Guessing what improves a computed minibinder against a Gemmataceae protein

The target is a carboxypeptidase regulatory-like domain-containing protein from Gemmataceae, and the binder is a 91-residue minibinder.

Target sequence: MANFKFPRRFLRGFLGLALVFTGTACSQDSRTPVYPVQGELRYRGKPVAGAWVVFHATQGDRLRALKPFGKTDASGAFQLRTYEGTDGAPAAEYAVTVTWPGPIPKGDPDATEGPDQFRGRYADPTQSKWKVRIEPGENRLPRMDLESADRPG

Starting binder sequence: DEEEIRELFEFFEEELDDVKSVAEFREKFREFLFRNPEDFRDFFRRRRVRRRRRRFMRDLEEEEADVAPDEFARVLKRMLRRFFRRILRRR

Here is the predicted structure of the unmutated complex.
């Protein structure tokens, strides 16, 4: 009856951590509902490809941990993921951050990213000027223009 | 803030059960870093952390050559836990 395969491995599931994230491998009843979100990113009038867009909930400790995110494609478009695929984000208010890595340096084999081409200008959620509310249903966000192309140049 | 970083590492480790290659791990690690830029901005700037991460990735690439894909996630997680313990120690 008592069959010990690896006694210490299963004690982790018994610790009762305050952290509940069963939304990746188990039933969907424990996951916060998410709703589709798509948007578009431009910088000086041009699409921004390969940028990471992260949504930081402004209220709720559990929502702050989820951090819906997306990566812009060649047209500057993105779709958010919270758990899997492009499932979207919970209904809430978010501060949006953007980072735009350059090419990975060839002389640094441990680099996972190039330097942020925005030099951190849009990377601090406490300084974000982009506040977005996500609601139940489909969310097609207004285009985000990080810097206007209204200057001739 | 070490405690928050440790909790983030524990979350990240649980997303690795189906990883079968270094290439898959690199992508998940990029998502992990970019998804949490505020928490990691200063931490991964440290030269000691960057140097240890480079060494970890090199060792992982060497292990990939010797490990079957269905065993890779176990080897990865063991190496990753050792890496996280080392970079979280202040000395």
């Amino acid at each position: 009856m008592a069959n010990f395969k690896f006694p210490r491995r299963f004690l982790r599931g018994f610790l009762g951590l305050a952290l509940v994230f069963t939304g990746t491998a188990c039933s969907q009843d424990s996951r916060t509902p998410v709703y589709p979100v798509q948007g578009e990113l431009r910088y000086r009038g041009k699409p921004v490809a390969g940028a990471w867009v992260v949504f930081h909930a402004t209220q709720g400790d559990r929502l702050r941990a989820l951090k819906p995110f997306g990566k812009t494609d060649a047209s500057g478009a993105f779709q958010l993921r919270t758990y899997e695929g492009t499932d979207g984000a919970p209904a809430a208010e978010y501060a949006v951050t953007v980072t735009w890595p350059g090419p990975i340096p060839k002389g640094d084999p441990d680099a996972t990213e190039g330097p942020d081409q925005f030099r951190g200008r849009y990377a601090d959620p406490t300084q974000s000027k982009w506040k977005v509310r996500i609601e139940p249903g489909e969310n097609r966000l207004p285009r985000m223009d990080l810097e206007s192309a209204d200057r001739p140049g | 803030d070490e405690e928050e970083i440790r909790e983030l590492f524990e979350f990240f480790e649980e997303e690795l059960d189906d990883v079968k290659s270094v290439a898959e791990f690199r992508e998940k690690f990029r998502e992990f870093l970019f998804r949490n830029p505020e928490d990691f901005r200063d931490f991964f700037r440290r030269r000691r952390v960057r140097r240890r991460r480079r060494r970890f990735m090199r060792d992982l690439e060497e292990e990939e050559a010797d490990v079957a894909p269905d065993e890779f996630a176990r080897v990865l997680k063991r190496m990753l836990r050792r890496f996280f313990r080392r970079i979280l120690r202040r000395r």

Everything reported here, from the structures to the changes in binding, is a computed prediction and not a laboratory measurement.

Trial 1. What happens if the starting design, the first current lead, takes F29I, R30K and E31K together, three neighbors on helix 2?

Prediction: the trio is predicted to be severely damaging, so the lead stays as it was. In the lead, the binder's E31 pairs with the target's R81 and rests on W52 and F69, while R30 lies against T112 and bonds to its backbone. F29 only grazes T112. The variant has no reliable modelled pose, so its new contacts can't be read. A likely factor is E31K, which would set a positive charge near R81.

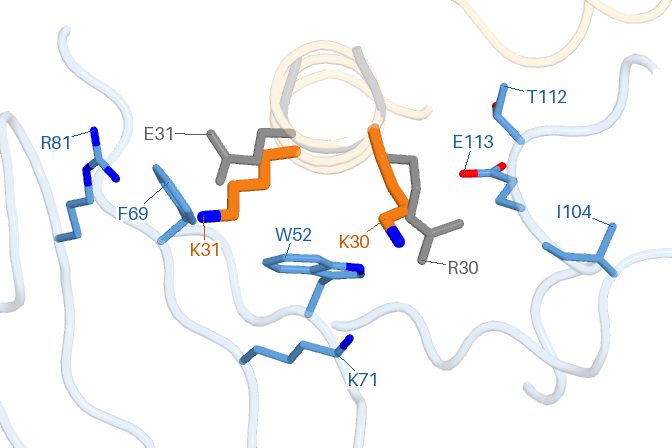
Close-up of R30K and E31K, old side chains gray and new ones orange, with target residues including W52, F69, R81 and T112 in blue. The close-ups each come from a single predicted structure, whose polar contacts are dashed; only those that persist from model to model count as bonds in the text.

Trial 2. Still on helix 2, how does the current lead respond to R30M, E31Y and F34W?

Prediction: this set is predicted to weaken binding, and it is dropped. F34 of the lead sits against the target's W52, P101 and E113, beside the E31 and R30 contacts already described. The model does not settle on a dependable pose for the variant. Losing the negative charge that faces R81 may contribute, but three mutations came together and none can be singled out.

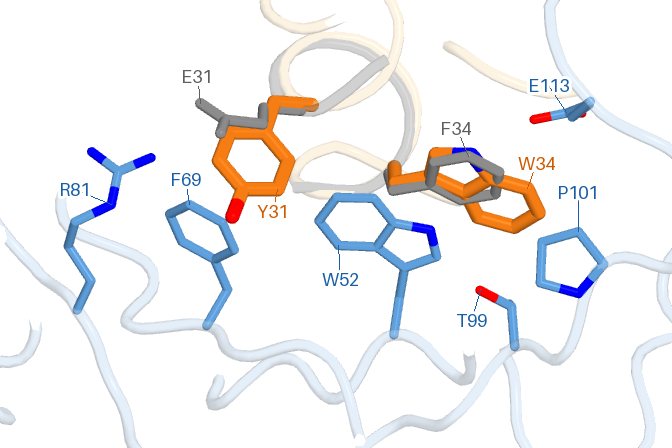
Close-up of E31Y and F34W, the variant laid onto the earlier design's pose, near the target's W52, F69, R81, P101 and E113.

Trial 3. What do N36D, in the loop after helix 2, and R54W, on helix 4, do to the current lead?

Prediction: the pair is expected to be a far weaker binder, and the lead is kept. R54 lies against the target's P109 and D110, whereas N36 just brushes K67. No trustworthy pose is available for the double mutant. Tryptophan gives up the positive charge that suits D110, which may be part of the reason. An acid near K67 looks reasonable on charge alone, so the contacts do not explain a penalty from N36D.

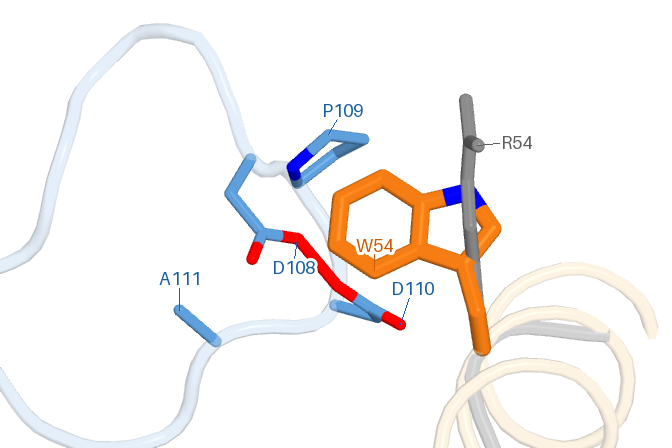
Close-up of R54W, the variant laid onto the earlier design's pose, near the target's D108, P109, D110 and A111.

Trial 4. Suppose R35, on helix 2, becomes phenylalanine and its neighbor N36 becomes glutamate: R35F and N36E. Does the current lead gain or lose?

Prediction: it loses heavily, as the two mutations are predicted to impair binding by a wide margin. They are not carried forward. The side chain of R35 bonds to the target's backbone at L66, K67 and T82 and also covers F69, despite lying near the like-charged R81. Phenylalanine can cover a surface but cannot make those hydrogen bonds, a plausible cause. The variant's own pose is too uncertain to check, and N36E may matter too.

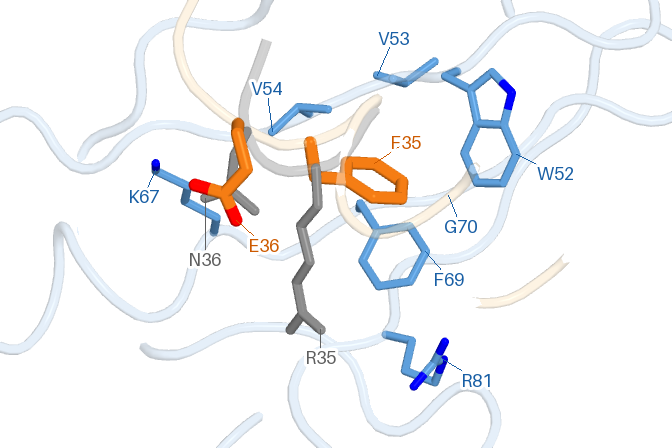
Close-up of R35F and N36E, the variant laid onto the earlier design's pose, near the target's W52, K67, F69 and R81.

Trial 5. How does the current lead fare with R35Y on helix 2, E38G on helix 3 and R53H on helix 4?

Prediction: the combination is predicted to be strongly damaging, and the lead does not change. Before the mutations, R35 holds the backbone and F69 contacts just described, R53 rests on the target's T112, and E38 scarcely meets A123. Afterward, the modelled complex is not dependable. Tyrosine keeps a polar group but lacks arginine's long, charged side chain, which may hurt here. The trial cannot separate that from the other two changes.

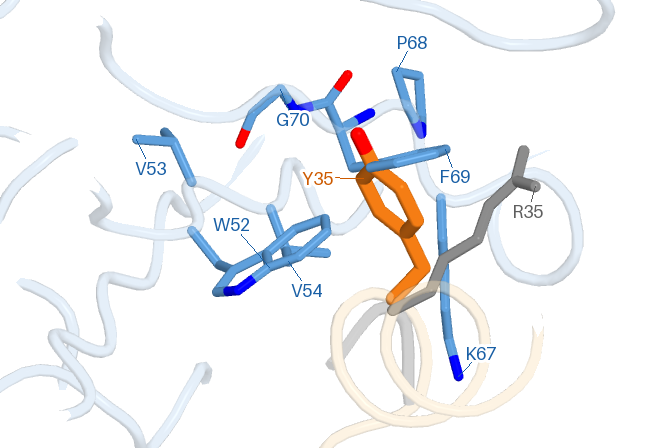
Close-up of R35Y, the variant laid onto the earlier design's pose, near the target's W52, V54, K67, P68 and F69.

Trial 6. What if the current lead takes a single mutation, E31W on helix 2?

Prediction: E31W is predicted to weaken binding, and E31 stays. This time one mutation stands alone, so the loss belongs to it. E31 touches the target's W52 and F69 and forms a salt bridge with R81. Tryptophan might seem at home beside two aromatic residues, but it has no negative charge to offer R81, and that is the likely cost. The variant's pose is not confident enough to show what replaces the old contacts.

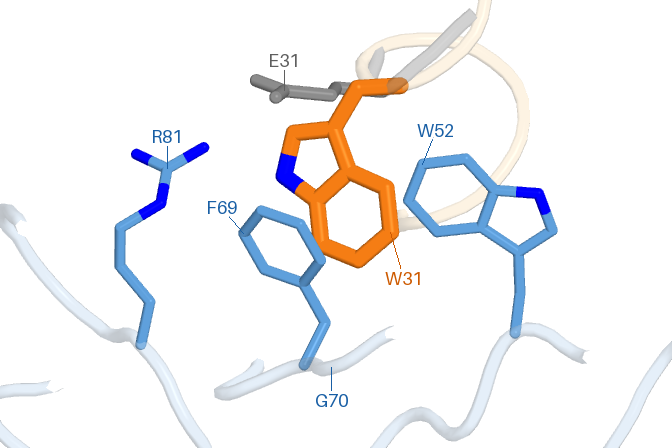
Close-up of E31W, the variant laid onto the earlier design's pose, near the target's W52, F69, G70 and R81.

Trial 7. E4, near the start of helix 1, has no steady contact with the target. What does E4D do to the current lead?

Prediction: E4D is predicted to be tolerated, with binding about the same, and the lead is left alone. The complex shifts a little. D4 now forms a salt bridge with the target's R64, while R35 loses its bond to the backbone of L66. One contact gained and one lost may roughly cancel, which would fit the flat result.

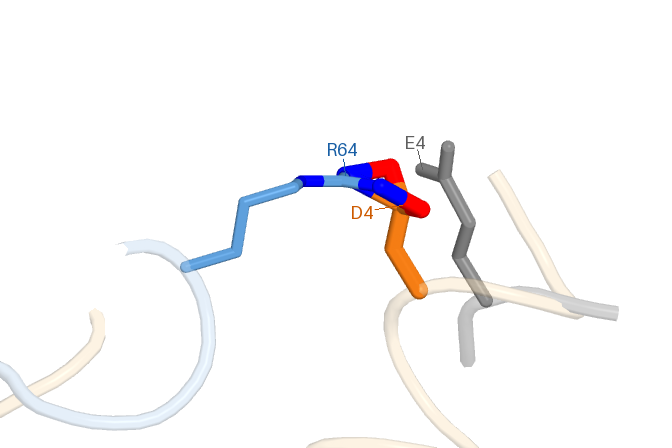
Close-up of E4D near the target's R64.

Trial 8. Can the current lead accept E14Y on helix 1 along with R54P on helix 4?

Prediction: no, the pair is expected to be a much weaker binder, and it is discarded. E14 has no steady target contact to lose, but R54 lies along P109 and D110 of the target. The variant yields no pose worth interpreting. Proline fits poorly within a helix and also removes arginine's charge, so R54P is a reasonable suspect, though E14Y was not tested apart from it.

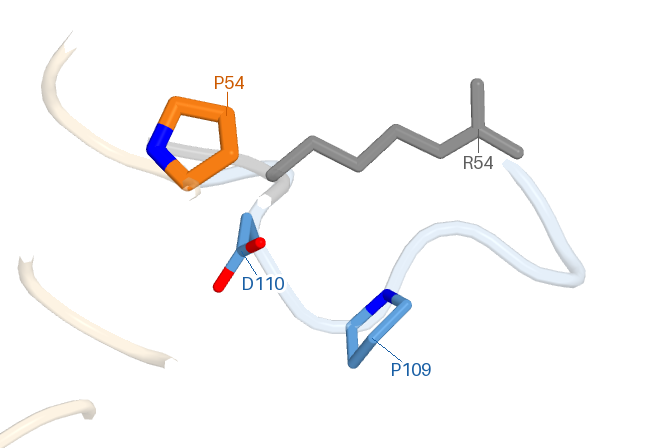
Close-up of R54P near the target's P109 and D110.

Trial 9. What follows from D70S on helix 5, at a position with no steady target contact?

Prediction: D70S is predicted to leave binding about where it was, and the current lead stands. S70 doesn't meet the target either. The pose moves, however: the binder's R47 and R50 form salt bridges with the target's D110 and D108, R51 settles on D110, and R30 gives up its bond to the backbone of T112. The contacts do not explain why these extra charge pairs bring no predicted gain.

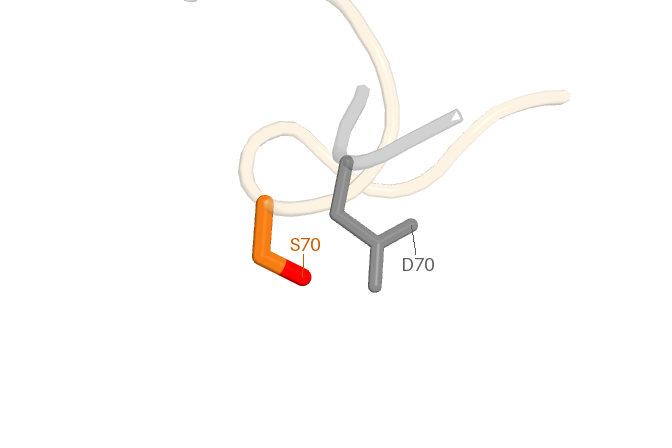
Close-up of D70S, with no target residue close enough to be drawn.

Trial 10. Two helix 2 residues change in the current lead: E27A and F34Y. What is the effect?

Prediction: the pair is predicted to be tolerated, neither helping nor hurting noticeably, so it is not adopted. Y34 keeps the same neighbors F34 had, the target's W52, P101 and E113. E27 merely skimmed W52, and A27 has no steady contact. Tyrosine retains the aromatic ring, which probably explains why this part of the interface survives.

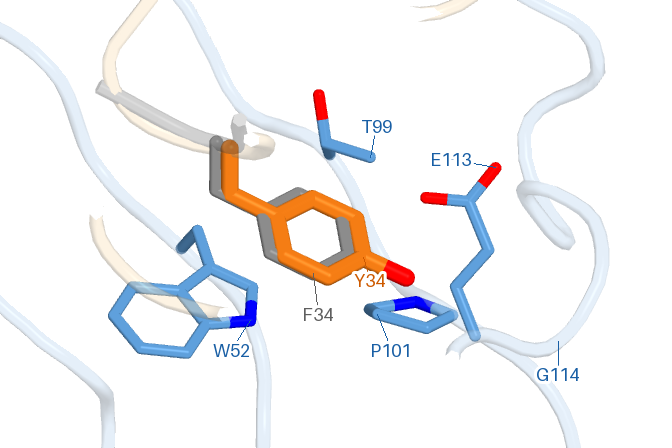
Close-up of F34Y near the target's W52, T99, P101, E113 and G114.

Trial 11. What becomes of the current lead with L33I and R35G, both on helix 2?

Prediction: the two mutations are predicted to impair binding severely, and the lead remains. L33 has only a marginal touch on the target's T112, whereas R35 bonds to the backbone of L66, K67 and T82 and covers F69. Glycine has no side chain to do any of this, the likeliest reason for the fall. The variant's pose is unreliable, and L33I was not tried alone.

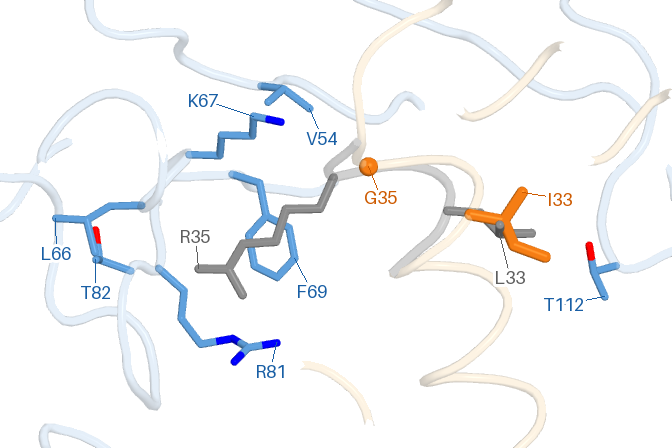
Close-up of R35G and L33I, the variant laid onto the earlier design's pose, near the target's L66, K67, F69, R81, T82 and T112.

Trial 12. How does the current lead respond to E31F on helix 2 with R50Y on helix 4?

Prediction: the pair is predicted to be damaging, and it goes no further. E31 is the residue that pairs with the target's R81 beside W52 and F69, while R50 makes only slight contact with D110. Phenylalanine, like the tryptophan of trial 6, leaves R81 without its negative partner, which may account for much of the loss. R50Y could share the blame, and no confident pose exists to settle it.

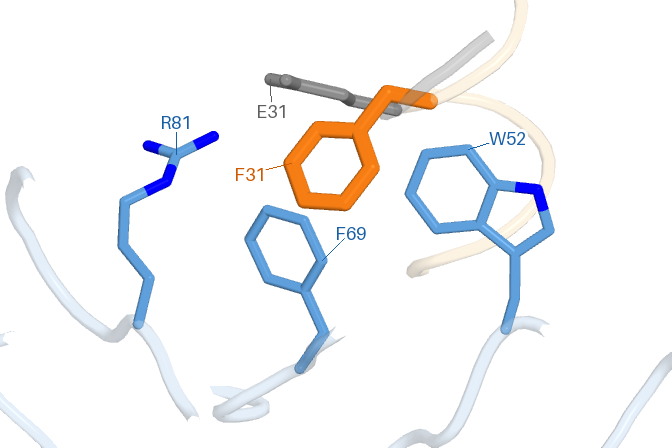
Close-up of E31F, the variant laid onto the earlier design's pose, near the target's W52, F69 and R81.

Trial 13. What if F34 on helix 2 becomes glycine and R53 on helix 4 becomes tyrosine, F34G with R53Y?

Prediction: this variant is expected to be a far weaker binder, and the current lead is kept. F34 fills space against the target's W52, P101 and E113, and R53 rests on T112. Glycine leaves that space empty, a probable cause, although R53Y changes a contact residue as well. The new complex is not modelled with any confidence.

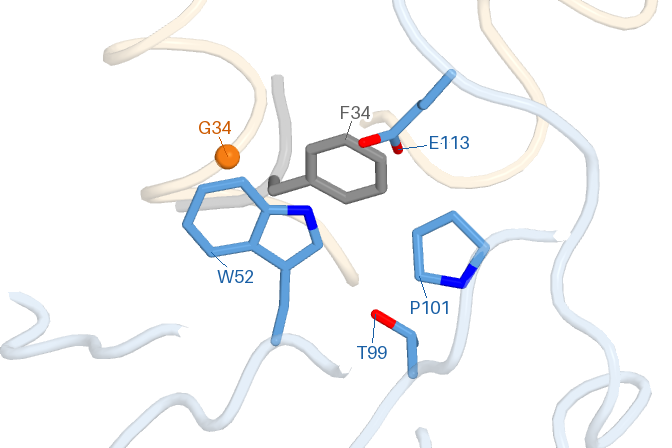
Close-up of F34G near the target's W52, T99, P101 and E113.

Trial 14. E4D returns, now joined by F40L on helix 3 and R50L on helix 4. What does the current lead make of the three?

Prediction: the set is predicted to strengthen binding, and all three mutations are carried forward. None makes a notable new contact itself: D4 and L40 have no steady one, and L50 only grazes the target's D110, as R50 did. The pose shifts, though, and nearby arginines engage acidic target residues, R26 with D110 and R54 with D108, while R53 bonds to the backbone of D110. These contacts may underlie the gain. E4D alone made no real difference, but the credit cannot be divided further.

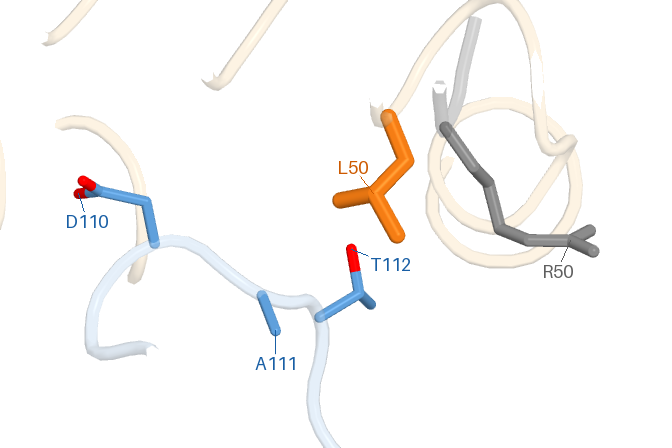
Close-up of R50L near the target's D110, A111 and T112.

Trial 15. Starting from this new current lead, what does F44M on helix 3 do?

Prediction: F44M is predicted to be tolerated, with no real change in binding, and F44 stays. The phenylalanine had only a faint contact with the target's T112, and methionine has no steady one. The binder's E61 also ends up near D110, an unhelpful pairing of like charges. So little rested on F44 that a flat result is unsurprising.

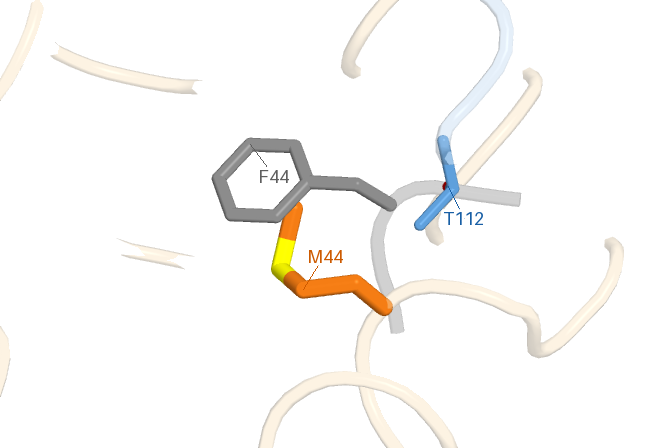
Close-up of F44M near the target's T112.

Trial 16. R41, on helix 3, just reaches the target's T99. What does R41Q do to the current lead?

Prediction: R41Q is predicted to be highly advantageous, a large gain, and it joins the lead. Q41 itself has no steady target contact. Instead the pose shifts so that helix 1 engages: D4 forms a salt bridge with the target's R62, and both D4 and E7 lie against L63. R53 loses its bond to the backbone of D110. The helix 1 contacts probably carry the benefit, but the contacts do not show how position 41 brings them about.

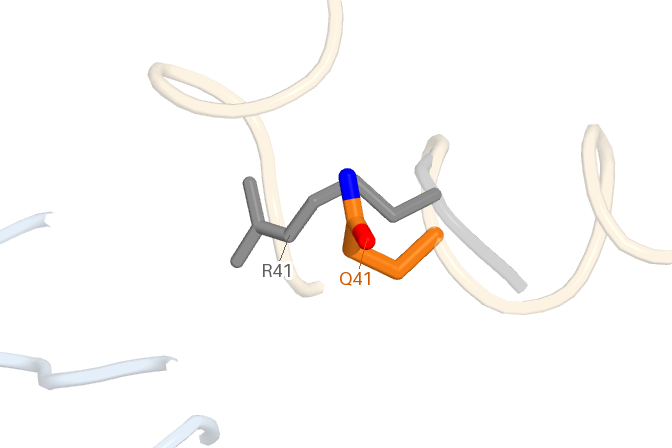
Close-up of R41Q, the old binder laid onto the new pose, with no target residue close enough to be drawn.

Trial 17. Now the current lead takes L33R on helix 2 and P37Y at the start of helix 3. Where does that lead?

Prediction: the pair is predicted to improve binding further, and both mutations are kept. L33 had no steady contact, while R33 forms a salt bridge with the target's E113. P37 touched H56, and Y37 instead meets T99, D116 and A123. N36 now lies against K67. On the debit side, E38 gives up its salt bridge with R62 and comes near the like-charged D124. The new charge pair and the larger aromatic side chain both plausibly help, but their shares are unknown.

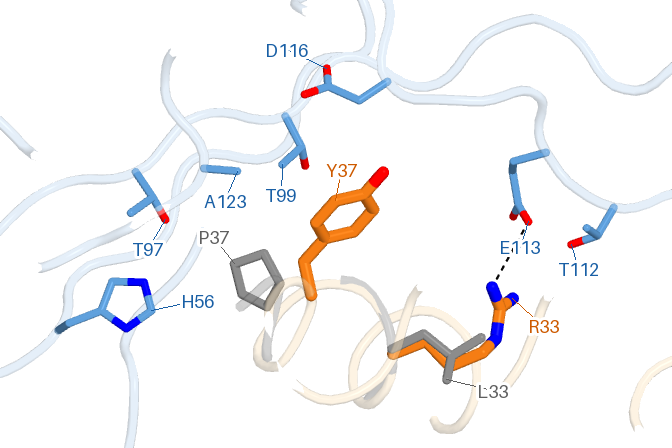
Close-up of P37Y and L33R near the target's H56, T99, E113, D116 and A123.

Trial 18. What do E7R and L8K on helix 1, with R35E on helix 2, do to the current lead?

Prediction: the three are predicted to be severely damaging, and none is kept. E7 and L8 both lie against the target's L63, with E7 also near the like-charged D61. R35 bonds to the backbone of L66 and K67 and covers F69. L8K places a charge where a greasy side chain met a greasy one, a likely cost, but R35E disturbs a busier position. Without a confident pose, their effects can't be told apart.

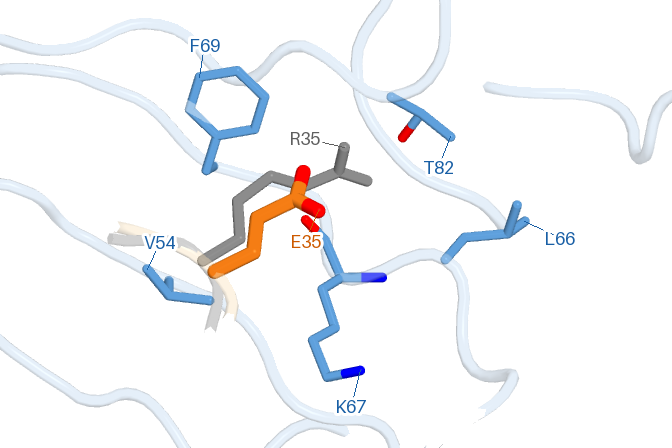
Close-up of R35E, the variant laid onto the earlier design's pose, near the target's V54, L66, K67, F69 and T82.

The best design overall is therefore the lead from trial 17, carrying E4D, L33R, P37Y, F40L, R41Q and R50L. It is predicted to bind far more strongly than the starting design, through a confidently modelled interface.

Final binder sequence: DEEDIRELFEFFEEELDDVKSVAEFREKFREFRFRNYEDLQDFFRRRRVLRRRRRFMRDLEEEEADVAPDEFARVLKRMLRRFFRRILRRR

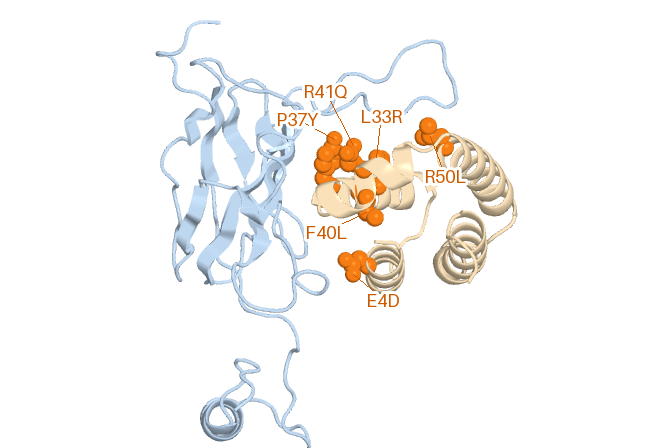
The whole final complex, target pale blue and binder pale orange, with the side chains that differ from the start as orange spheres.

What does this target want from a binder? The predictions favor a helix 2 that carries most of the interface. Position 31 wants a negative charge for the target's R81: tryptophan alone weakens predicted binding, and lysine, tyrosine and phenylalanine all appear in losing combinations. Position 34 wants an aromatic ring against W52 and P101. Tyrosine is tolerated there, glycine sits in a badly losing pair, and tryptophan's loss is clouded by its companions.

Position 35 appears to want arginine, which reaches the backbone of L66 and K67 and covers F69. Phenylalanine, tyrosine, glycine and glutamate all coincide with large predicted losses, though never alone. Arginines at 30 and 33 suit the acidic E113, and Y37 offers a broad side chain to T99, D116 and A123.

On helix 1, an acid at position 4 can pair with R62, while L8 and F11 give L63 greasy company. On helix 4, R54 suits D110, and both tryptophan and proline there belong to failing pairs. R53 also looks worth keeping, with the same doubt.

The predictions therefore advise against removing the charge at 31, emptying position 34 or replacing R35. They also show that a residue with little contact of its own, such as the one at 41, can still matter greatly by changing how the whole binder sits.